# Substitutions in a minibinder against a HicB family antitoxin

The target was the type II toxin-antitoxin system HicB family antitoxin from a Patescibacteria bacterium.

Target sequence: MTNNLNLNLSVSIFKEGKYFIAYSSALDISTAGKTFEESKKRFNEVVQIFFEETSKKGKLEETLSNLGWQKIKQQWSPPTFISHIQEEIRVQVPA

Starting binder sequence: MRDRKERVAAFMTQLHASVLRYRLGRYDSEEEVVESLLNKAVIFLDMDEEEAKAFIRREIEKALQ

Structure prediction before any mutation:
């Protein structure tokens, strides 16, 4: 039985060195690109293929469960993303 | 719907991102990178686990050169 999924995923896009990395902890998927747009585009393509292939192989539920997703009322919910925060942390480092 | 070339490209994009992250200290070892990509190689590339591990190790070594 096939379900269409409308999912809201939290995706972090950050710059490390010369590359933009897109990461989703819910799927444990990372992609990289030389630009913000390339990284985001690559990420979207990988996610689409991920769901297509896991569904075709009959492994969607097993794979999502292993990633910490839960099926609630016939809908898959990713692990709850509670917060993204930036904190100012004071540290002392040796000279 | 997706041909093998597209699936390989999608997997390799993830592998290269993981290698970049490994160089930045996000993984404790190369084996941790292999383990993180293993299930994806099985799914994206239709490999068994031993094929996947061997393939991933070779591609990581190429990317690190």
């Amino acid at each position: 039985m096939t379900n269409n999924l409308n999912l809201n995923l939290s995706v972090s896009i950050f710059k490390e060195g010369k590359y933009f990395i897109a990461y989703s902890s819910a799927l444990d998927i990372s992609t990289a690109g030389k630009t913000f747009e390339e990284s985001k585009k690559r990420f979207n393509e990988v996610v689409q293929i991920f769901f297509e292939e896991t569904s075709k192989k009959g492994k969607l539920e097993e794979t999502l469960s292993n990633l910490g997703w839960q099926k609630i009322k016939q809908q898959w919910s990713p692990p709850t993303f509670i917060s993204h925060i930036q904190e100012e942390i004071r540290v002392q480092v040796p000279a | 719907m997706r041909d093998r070339k597209e699936r390989v490209a999608a997997f390799m994009t993830q592998l290269h991102a993981s290698v970049l992250r490994y160089r930045l200290g996000r993984y404790d070892s190369e084996e941790e990178v292999v383990e993180s990509l293993l299930n994806k190689a099985v799914i994206f590339l239709d490999m068994d686990e031993e094929e996947a591990k061997a393939f991933i190790r070779r591609e990581i070594e190429k990317a690190l050169q």

All structures and outcomes described here were predicted rather than measured, and real binding may differ.

(1) Binder Ile43, in helix 2, packed against target Glu53 and Thr54, and its backbone hydrogen-bonded to target Lys57. Ile43→Asn was predicted to bind worse than the starting design, which remained the running best. The candidate could not be placed reliably on the target. A polar amide probably substituted poorly for the hydrocarbon side chain.

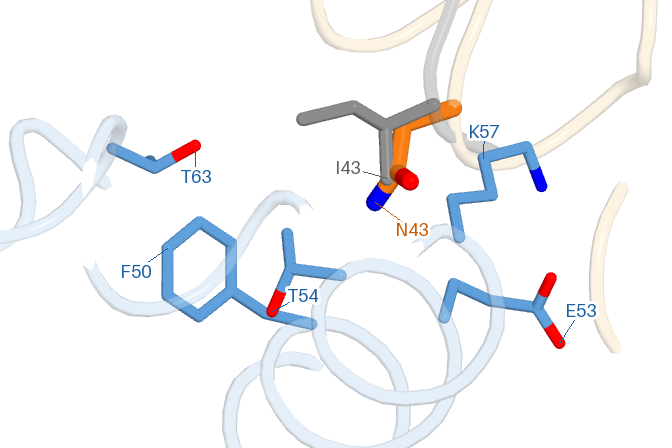
Ile43→Asn, with the old side chain in gray, the new one in orange, and target Phe50, Glu53, Thr54, Lys57 and Thr63 in blue. In every panel, a dashed line is a polar contact in that particular model; some don't hold up in repeat predictions, and the text doesn't count them.

(2) Arg2→His, Ala17→Met and Arg26→Glu were made together in the binder. Arg2 had contacted target Ile49 and Glu52, Ala17 had rested on target Ser30 and Thr31, and Arg26 had formed a salt bridge with target Glu16. Computed binding fell sharply, and no dependable bound structure emerged. Lost salt bridges, crowding at position 17 and repulsion from Glu16 were all plausible causes, but could not be separated.

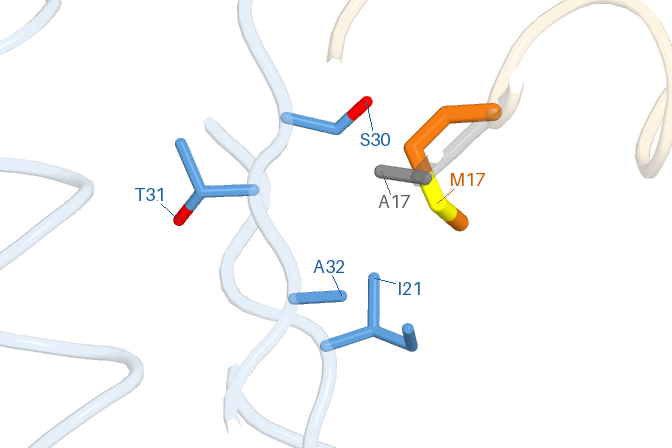
Ala17→Met with target Ile21, Ser30, Thr31 and Ala32.

(3) Gln14→Tyr replaced a helix 1 residue that lay against target Val46. The substitution was predicted to destabilize the complex greatly. The binder's position became uncertain, perhaps because the rigid ring did not fit where glutamine had.

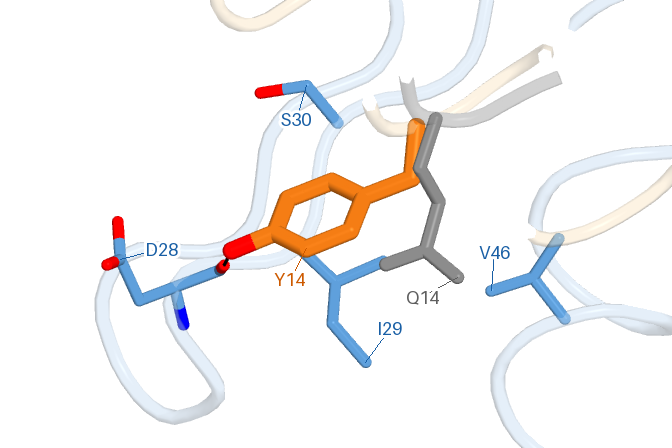
Gln14→Tyr with target Asp28, Ile29, Ser30 and Val46.

(4) Binder Arg2, in a loop, touched target Ile49 and formed a salt bridge with target Glu52. Arg2→Lys was expected to reduce affinity. Lysine kept the Ile49 contact but lost the bridge, suggesting that the reach and geometry of arginine mattered as well as its charge.

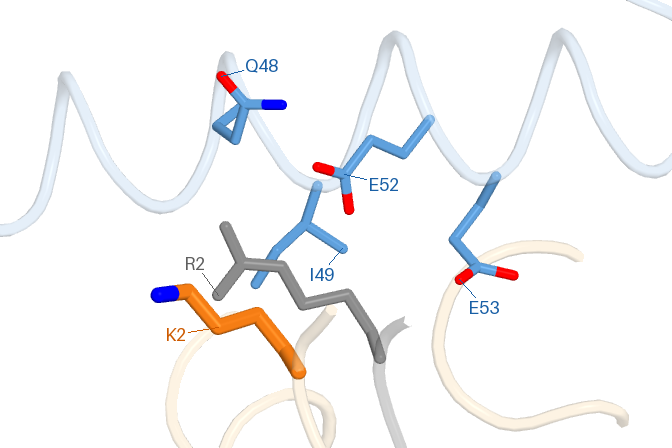
Arg2→Lys with target Gln48, Ile49, Glu52 and Glu53.

(5) Leu24→Ala shortened a helix 1 side chain that rested on target Glu16. This candidate was predicted to bind better and became the running best. Alanine only grazed Glu16. Elsewhere, binder Arg2, His16 and Ala17 gained packing with target Glu52, Tyr19 and Ala32, respectively, while binder Thr13 drew away from target Thr31 and Arg42. Removing hydrophobic bulk beside a carboxylate may have let the helix settle more favorably.

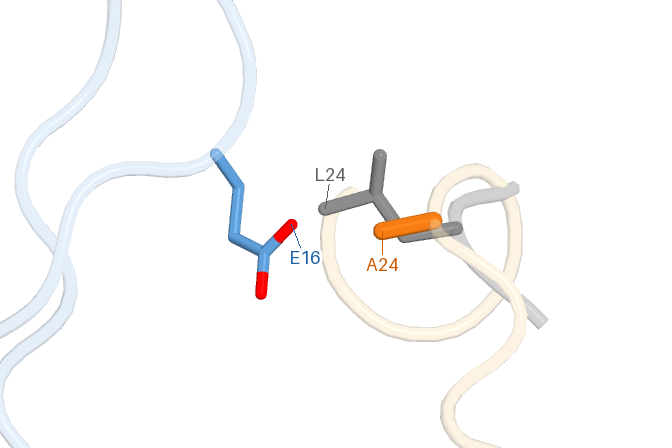
Leu24→Ala with target Glu16.

(6) Binder Arg21, in helix 1, leaned on target Ile21 and hydrogen-bonded to target Ser30. With Arg21→Ile, computed binding dropped far below that of the running best. Packing on target Ile21 survived, but the hydrogen bond disappeared, and binder Ala17 lost target Ala32. A short, branched hydrocarbon apparently could not replace a long side chain with a polar tip.

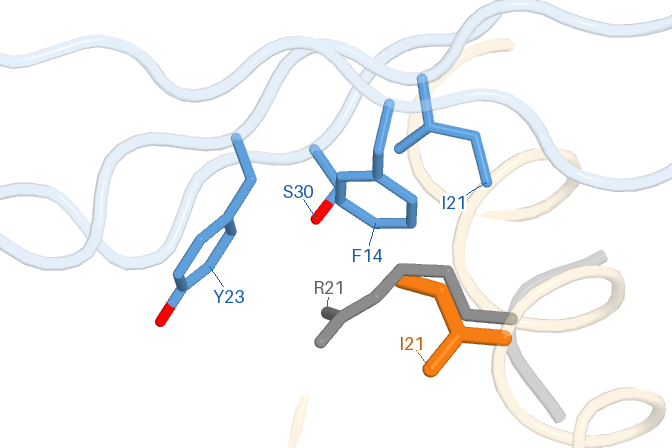
Arg21→Ile with target Phe14, Ile21, Tyr23 and Ser30.

(7) Arg7→Gly removed a helix 1 side chain that packed and formed a salt bridge with target Glu53, while lying near the like charge of target Lys56. A large loss of affinity was expected. Glycine made no lasting contact, and binder Arg2 lost its packing on target Ile49 and Glu52. Besides removing contacts, glycine may have loosened the start of the helix.

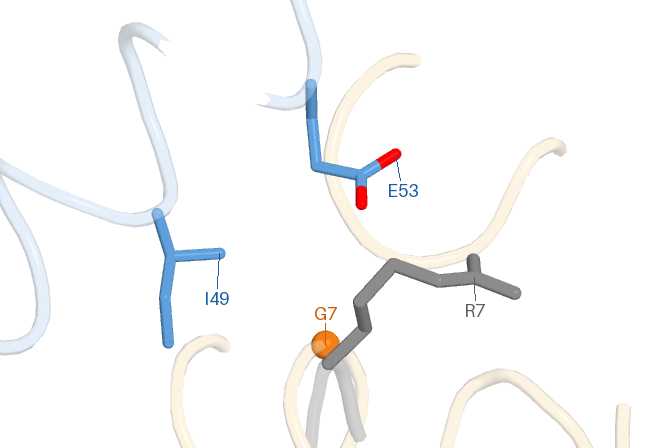
Arg7→Gly with target Ile49 and Glu53.

(8) Binder Ala24 made only glancing contact with target Glu16. Ala24→Asn left computed binding essentially unchanged, and alanine was retained. Asparagine packed against Glu16 and hydrogen-bonded to it, but the cost of removing water from these polar groups may have cancelled the gain.

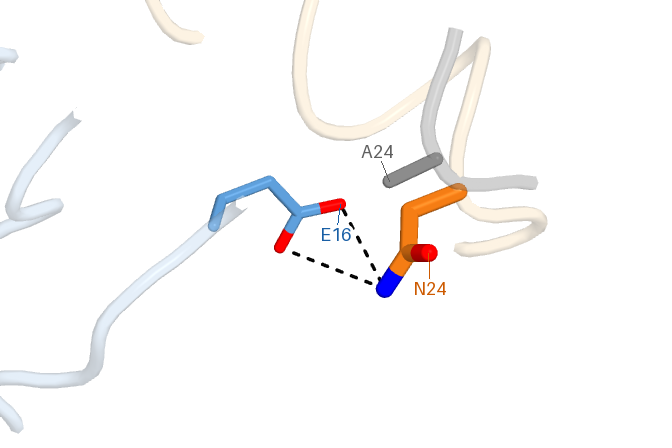
Ala24→Asn with target Glu16.

(9) Ile43→Thr altered the binder residue lying against target Glu53 and Thr54. The candidate was predicted to bind worse. Threonine preserved the Glu53 contact and the backbone hydrogen bond to target Lys57 but lost Thr54, and binder Asp46 came near the like charge of Glu53. As with asparagine, reduced hydrophobic surface was a likely cause.

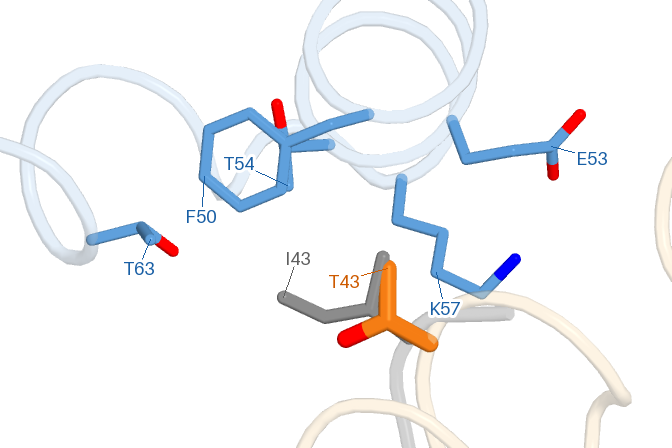
Ile43→Thr with target Phe50, Glu53, Thr54, Lys57 and Thr63.

(10) Binder Lys40, in helix 2, hydrogen-bonded to the backbone of target Leu27 and Asp28 and lay across target Ile29 and Phe50. Lys40→Arg was predicted to destabilize the complex. Arginine retained only the Leu27 and Phe50 interactions, so its broader tip probably fitted the site less well despite the conserved charge.

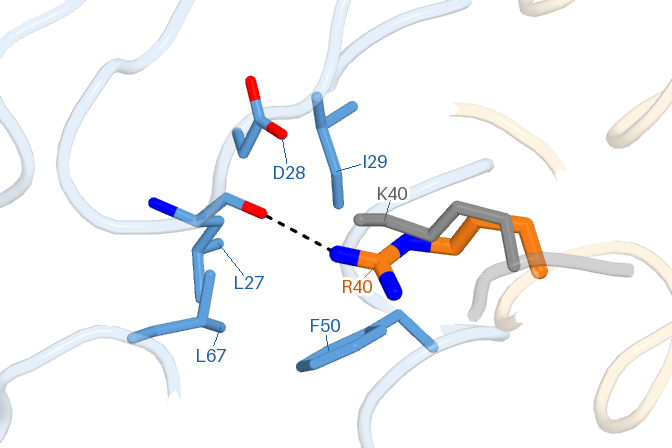
Lys40→Arg with target Leu27, Asp28, Ile29, Phe50 and Leu67.

(11) Asp46→Gln neutralized a binder loop residue that formed a salt bridge with target Lys57. Computed binding went down. Glutamine still touched Lys57, which suggested that the charge pairing had been the useful part of the contact.

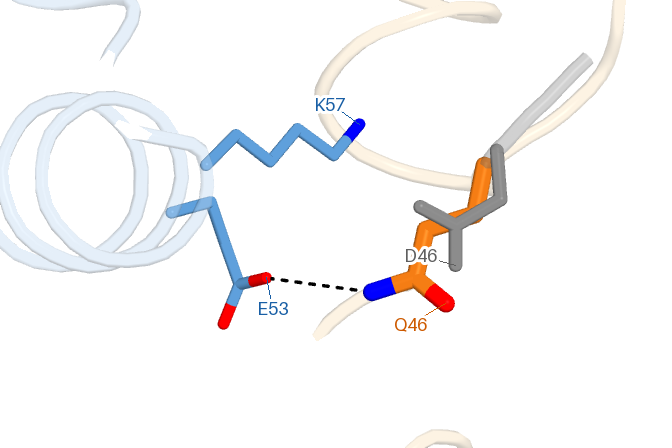
Asp46→Gln with target Glu53 and Lys57.

(12) Binder Ala17, in helix 1, sat against the target strand at Ser30, Thr31 and Ala32. Ala17→Leu was predicted to bind much worse, and the modelled arrangement of the chains was unreliable. The helix probably approached the strand too closely to admit leucine, a reading also consistent with the earlier candidate containing Met17.

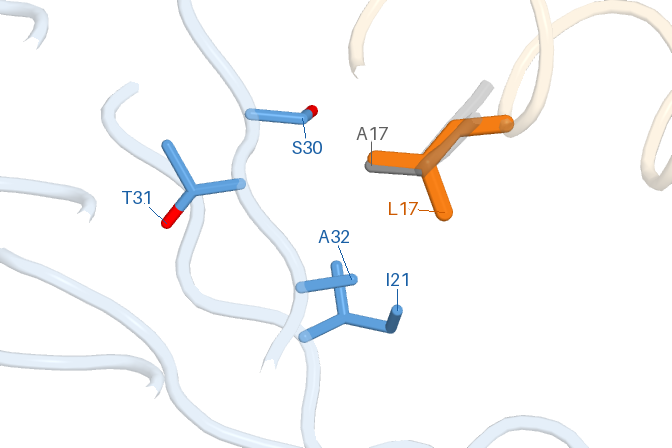
Ala17→Leu with target Ile21, Ser30, Thr31 and Ala32.

(13) Lys40→Trp replaced the binder lysine that bonded to the target backbone at Leu27 and Asp28 and touched target Ile29 and Phe50. The substitution was expected to reduce affinity. Tryptophan maintained the hydrophobic contacts without the hydrogen bonds. Together with the arginine result, this pointed to a role for lysine's well-placed amino group.

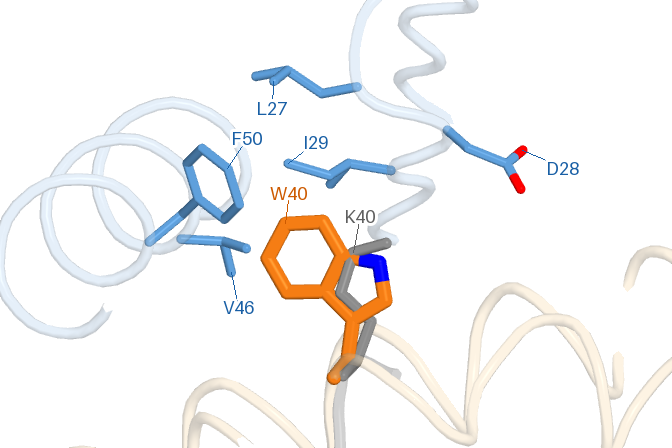
Lys40→Trp with target Leu27, Asp28, Ile29, Val46 and Phe50.

(14) Binder Phe44, in helix 2, occupied a hydrophobic patch formed by target Val46, Ile49 and Phe50. Phe44→Tyr lowered computed binding. Tyrosine contacted only Phe50, and binder Lys40 lost its packing on target Ile29 and Phe50. The added hydroxyl was probably hard to accommodate there and displaced the ring.

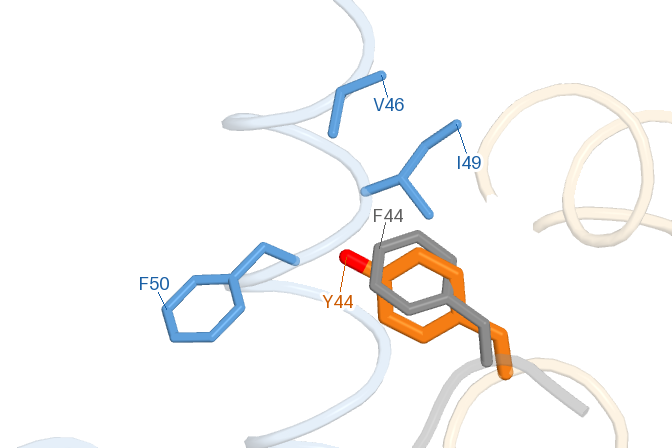
Phe44→Tyr with target Val46, Ile49 and Phe50.

(15) Thr13→Asp changed a helix 1 residue that only brushed target Ser30, Thr31, Ala32, Arg42 and Val46. It was predicted to stabilize the complex and joined Ala24 in the running best. Aspartate formed a salt bridge with Arg42, and this charge pairing was the likely source of the gain.

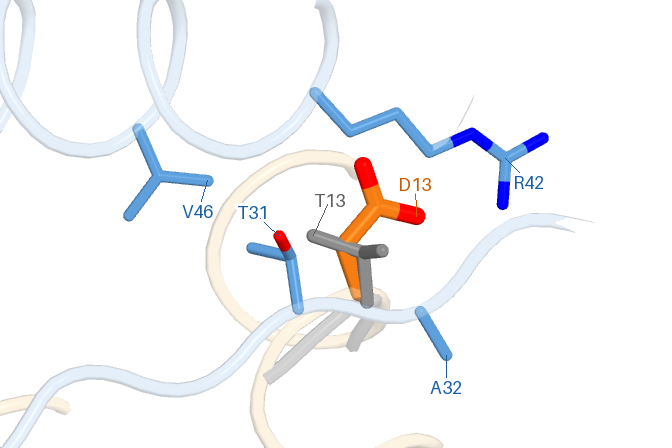
Thr13→Asp with target Thr31, Ala32, Arg42 and Val46.

(16) Arg2→Thr, Leu20→Met and Arg21→Asn were combined. In the running best, binder Arg2 engaged target Ile49 and Glu52, Leu20 touched target Tyr19 and Ile21, and Arg21 also touched target Ile21. The candidate was predicted to bind far worse. Thr2 lost the arginine's contacts, Met20 additionally reached target Ala32, and Asn21 exchanged packing for a hydrogen bond to target Ser30. Binder Arg7 also lost its salt bridge, and binder His16 parted from target Tyr19. Removing the arginines probably contributed, although no single substitution could be blamed.

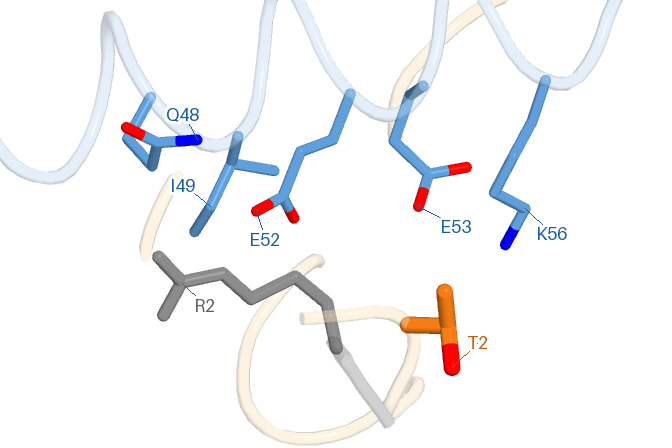
Arg2→Thr with target Gln48, Ile49, Glu52, Glu53 and Lys56.

(17) Binder Leu20, in helix 1, rested on target Tyr19 and Ile21. Leu20→Phe was expected to reduce affinity greatly. Phenylalanine kept these contacts and added target Ala32, but binder His16 no longer met Tyr19. The ring may have crowded the interface, although the contacts did not fully explain so large an effect.

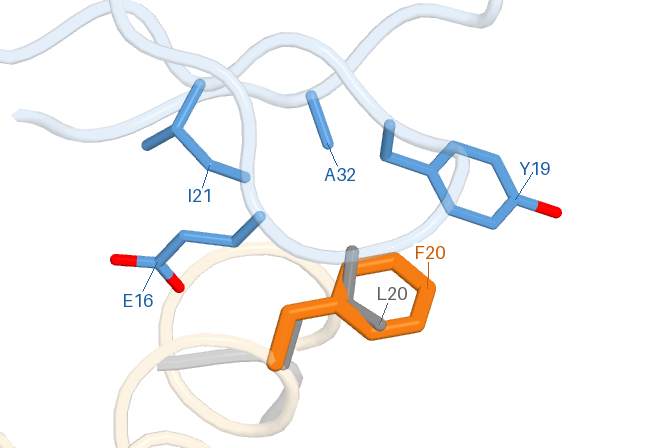
Leu20→Phe with target Glu16, Tyr19, Ile21 and Ala32.

(18) Ser36→Arg, Met47→Leu and Lys53→Arg were introduced together. Binder Ser36, in helix 2, scarcely reached target Asp28, while binder Met47 in a loop and Lys53 in helix 3 had no consistent target contact. Computed binding went up, and all three entered the running best. Arg36 formed a salt bridge with Asp28, the other two stayed off the interface, and binder Arg7 lost its bridge to target Glu53. The new charge pair was a plausible contributor but was not tested alone.

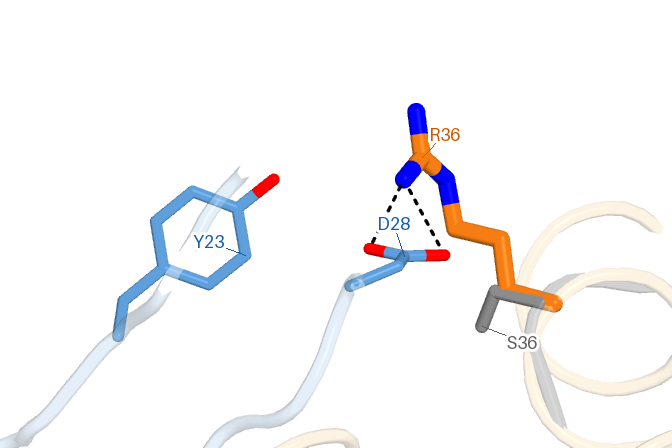
Ser36→Arg with target Tyr23 and Asp28.

(19) Phe11→Val, Leu15→Ile and Asn39→Thr were combined. Binder Phe11 and Leu15, in helix 1, lacked persistent target contacts, and Asn39, in helix 2, skimmed target Thr63. The candidate was predicted to bind about as well as the running best and was not adopted. The new residues were similarly peripheral, which probably explained the tolerance. Binder Lys40 lost target Phe50, while the bridge from binder Asp13 to target Arg42, which had lapsed in the running best, reappeared.

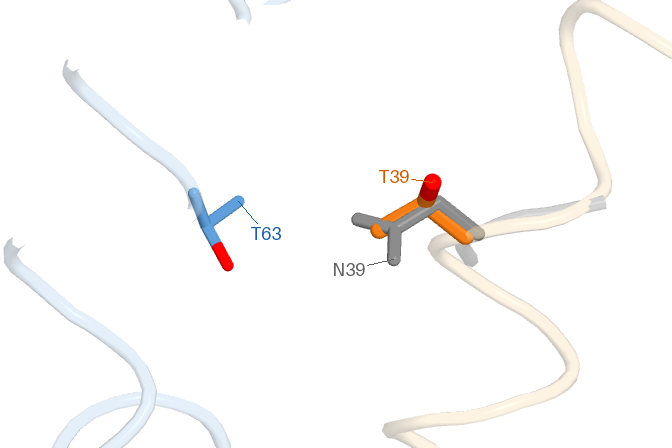
Asn39→Thr with target Thr63.

The best design overall was candidate 18, which carried Thr13→Asp, Leu24→Ala, Ser36→Arg, Met47→Leu and Lys53→Arg. It was predicted to bind far better than the starting design, and its interface was modelled with confidence.

Final binder sequence: MRDRKERVAAFMDQLHASVLRYRAGRYDSEEEVVERLLNKAVIFLDLDEEEARAFIRREIEKALQ

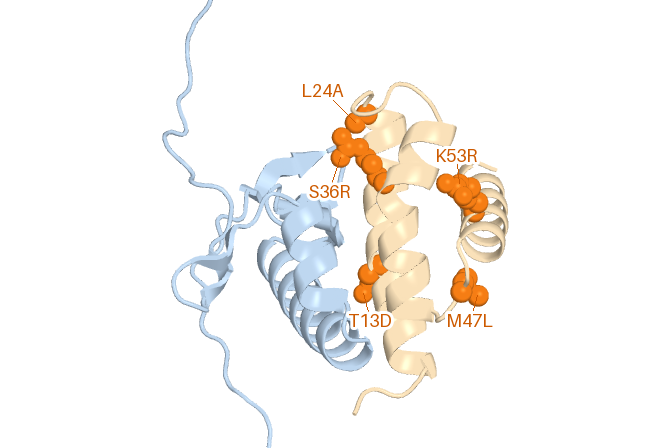
The final complex, with the target in pale blue, the binder in pale orange and the side chains that differ from the start as orange spheres.

Along binder helix 1, the predictions favored a close fit of side-chain size: a small Ala17 against target Ser30 to Ala32, an aliphatic Leu20 on target Tyr19 and Ile21, His16 on target Tyr19, and a flexible Gln14 against target Ile29 and Val46. Binder Arg21 supplied both length and a polar tip, reaching target Ile21, Tyr23 and Ser30. At binder position 24, alanine or asparagine was preferred to leucine. In helix 2, the predictions favored nonpolar Phe44 on target Val46, Ile49 and Phe50, nonpolar Ile43 on target Glu53 and Thr54, and Lys40 bonded to the target backbone at Leu27 and Asp28.

Around this core, the predictions favored complementary charges, with binder Arg2, Arg26 and Asp46 opposite target Glu52, Glu16 and Lys57, and binder Arg36 opposite target Asp28, although positions 26 and 36 were changed only in combinations. Binder Arg7 near target Glu53 and binder Asp13 near target Arg42 were also preferred, even though their salt bridges came and went. The changes to avoid, according to the predictions, were added bulk at binder positions 14, 17 and 20, polar groups at 43 and 44, glycine at 7, and loss of the charged side chain at 21, 40 or 46. Even exchanges between lysine and arginine at positions 2 and 40 lowered computed binding.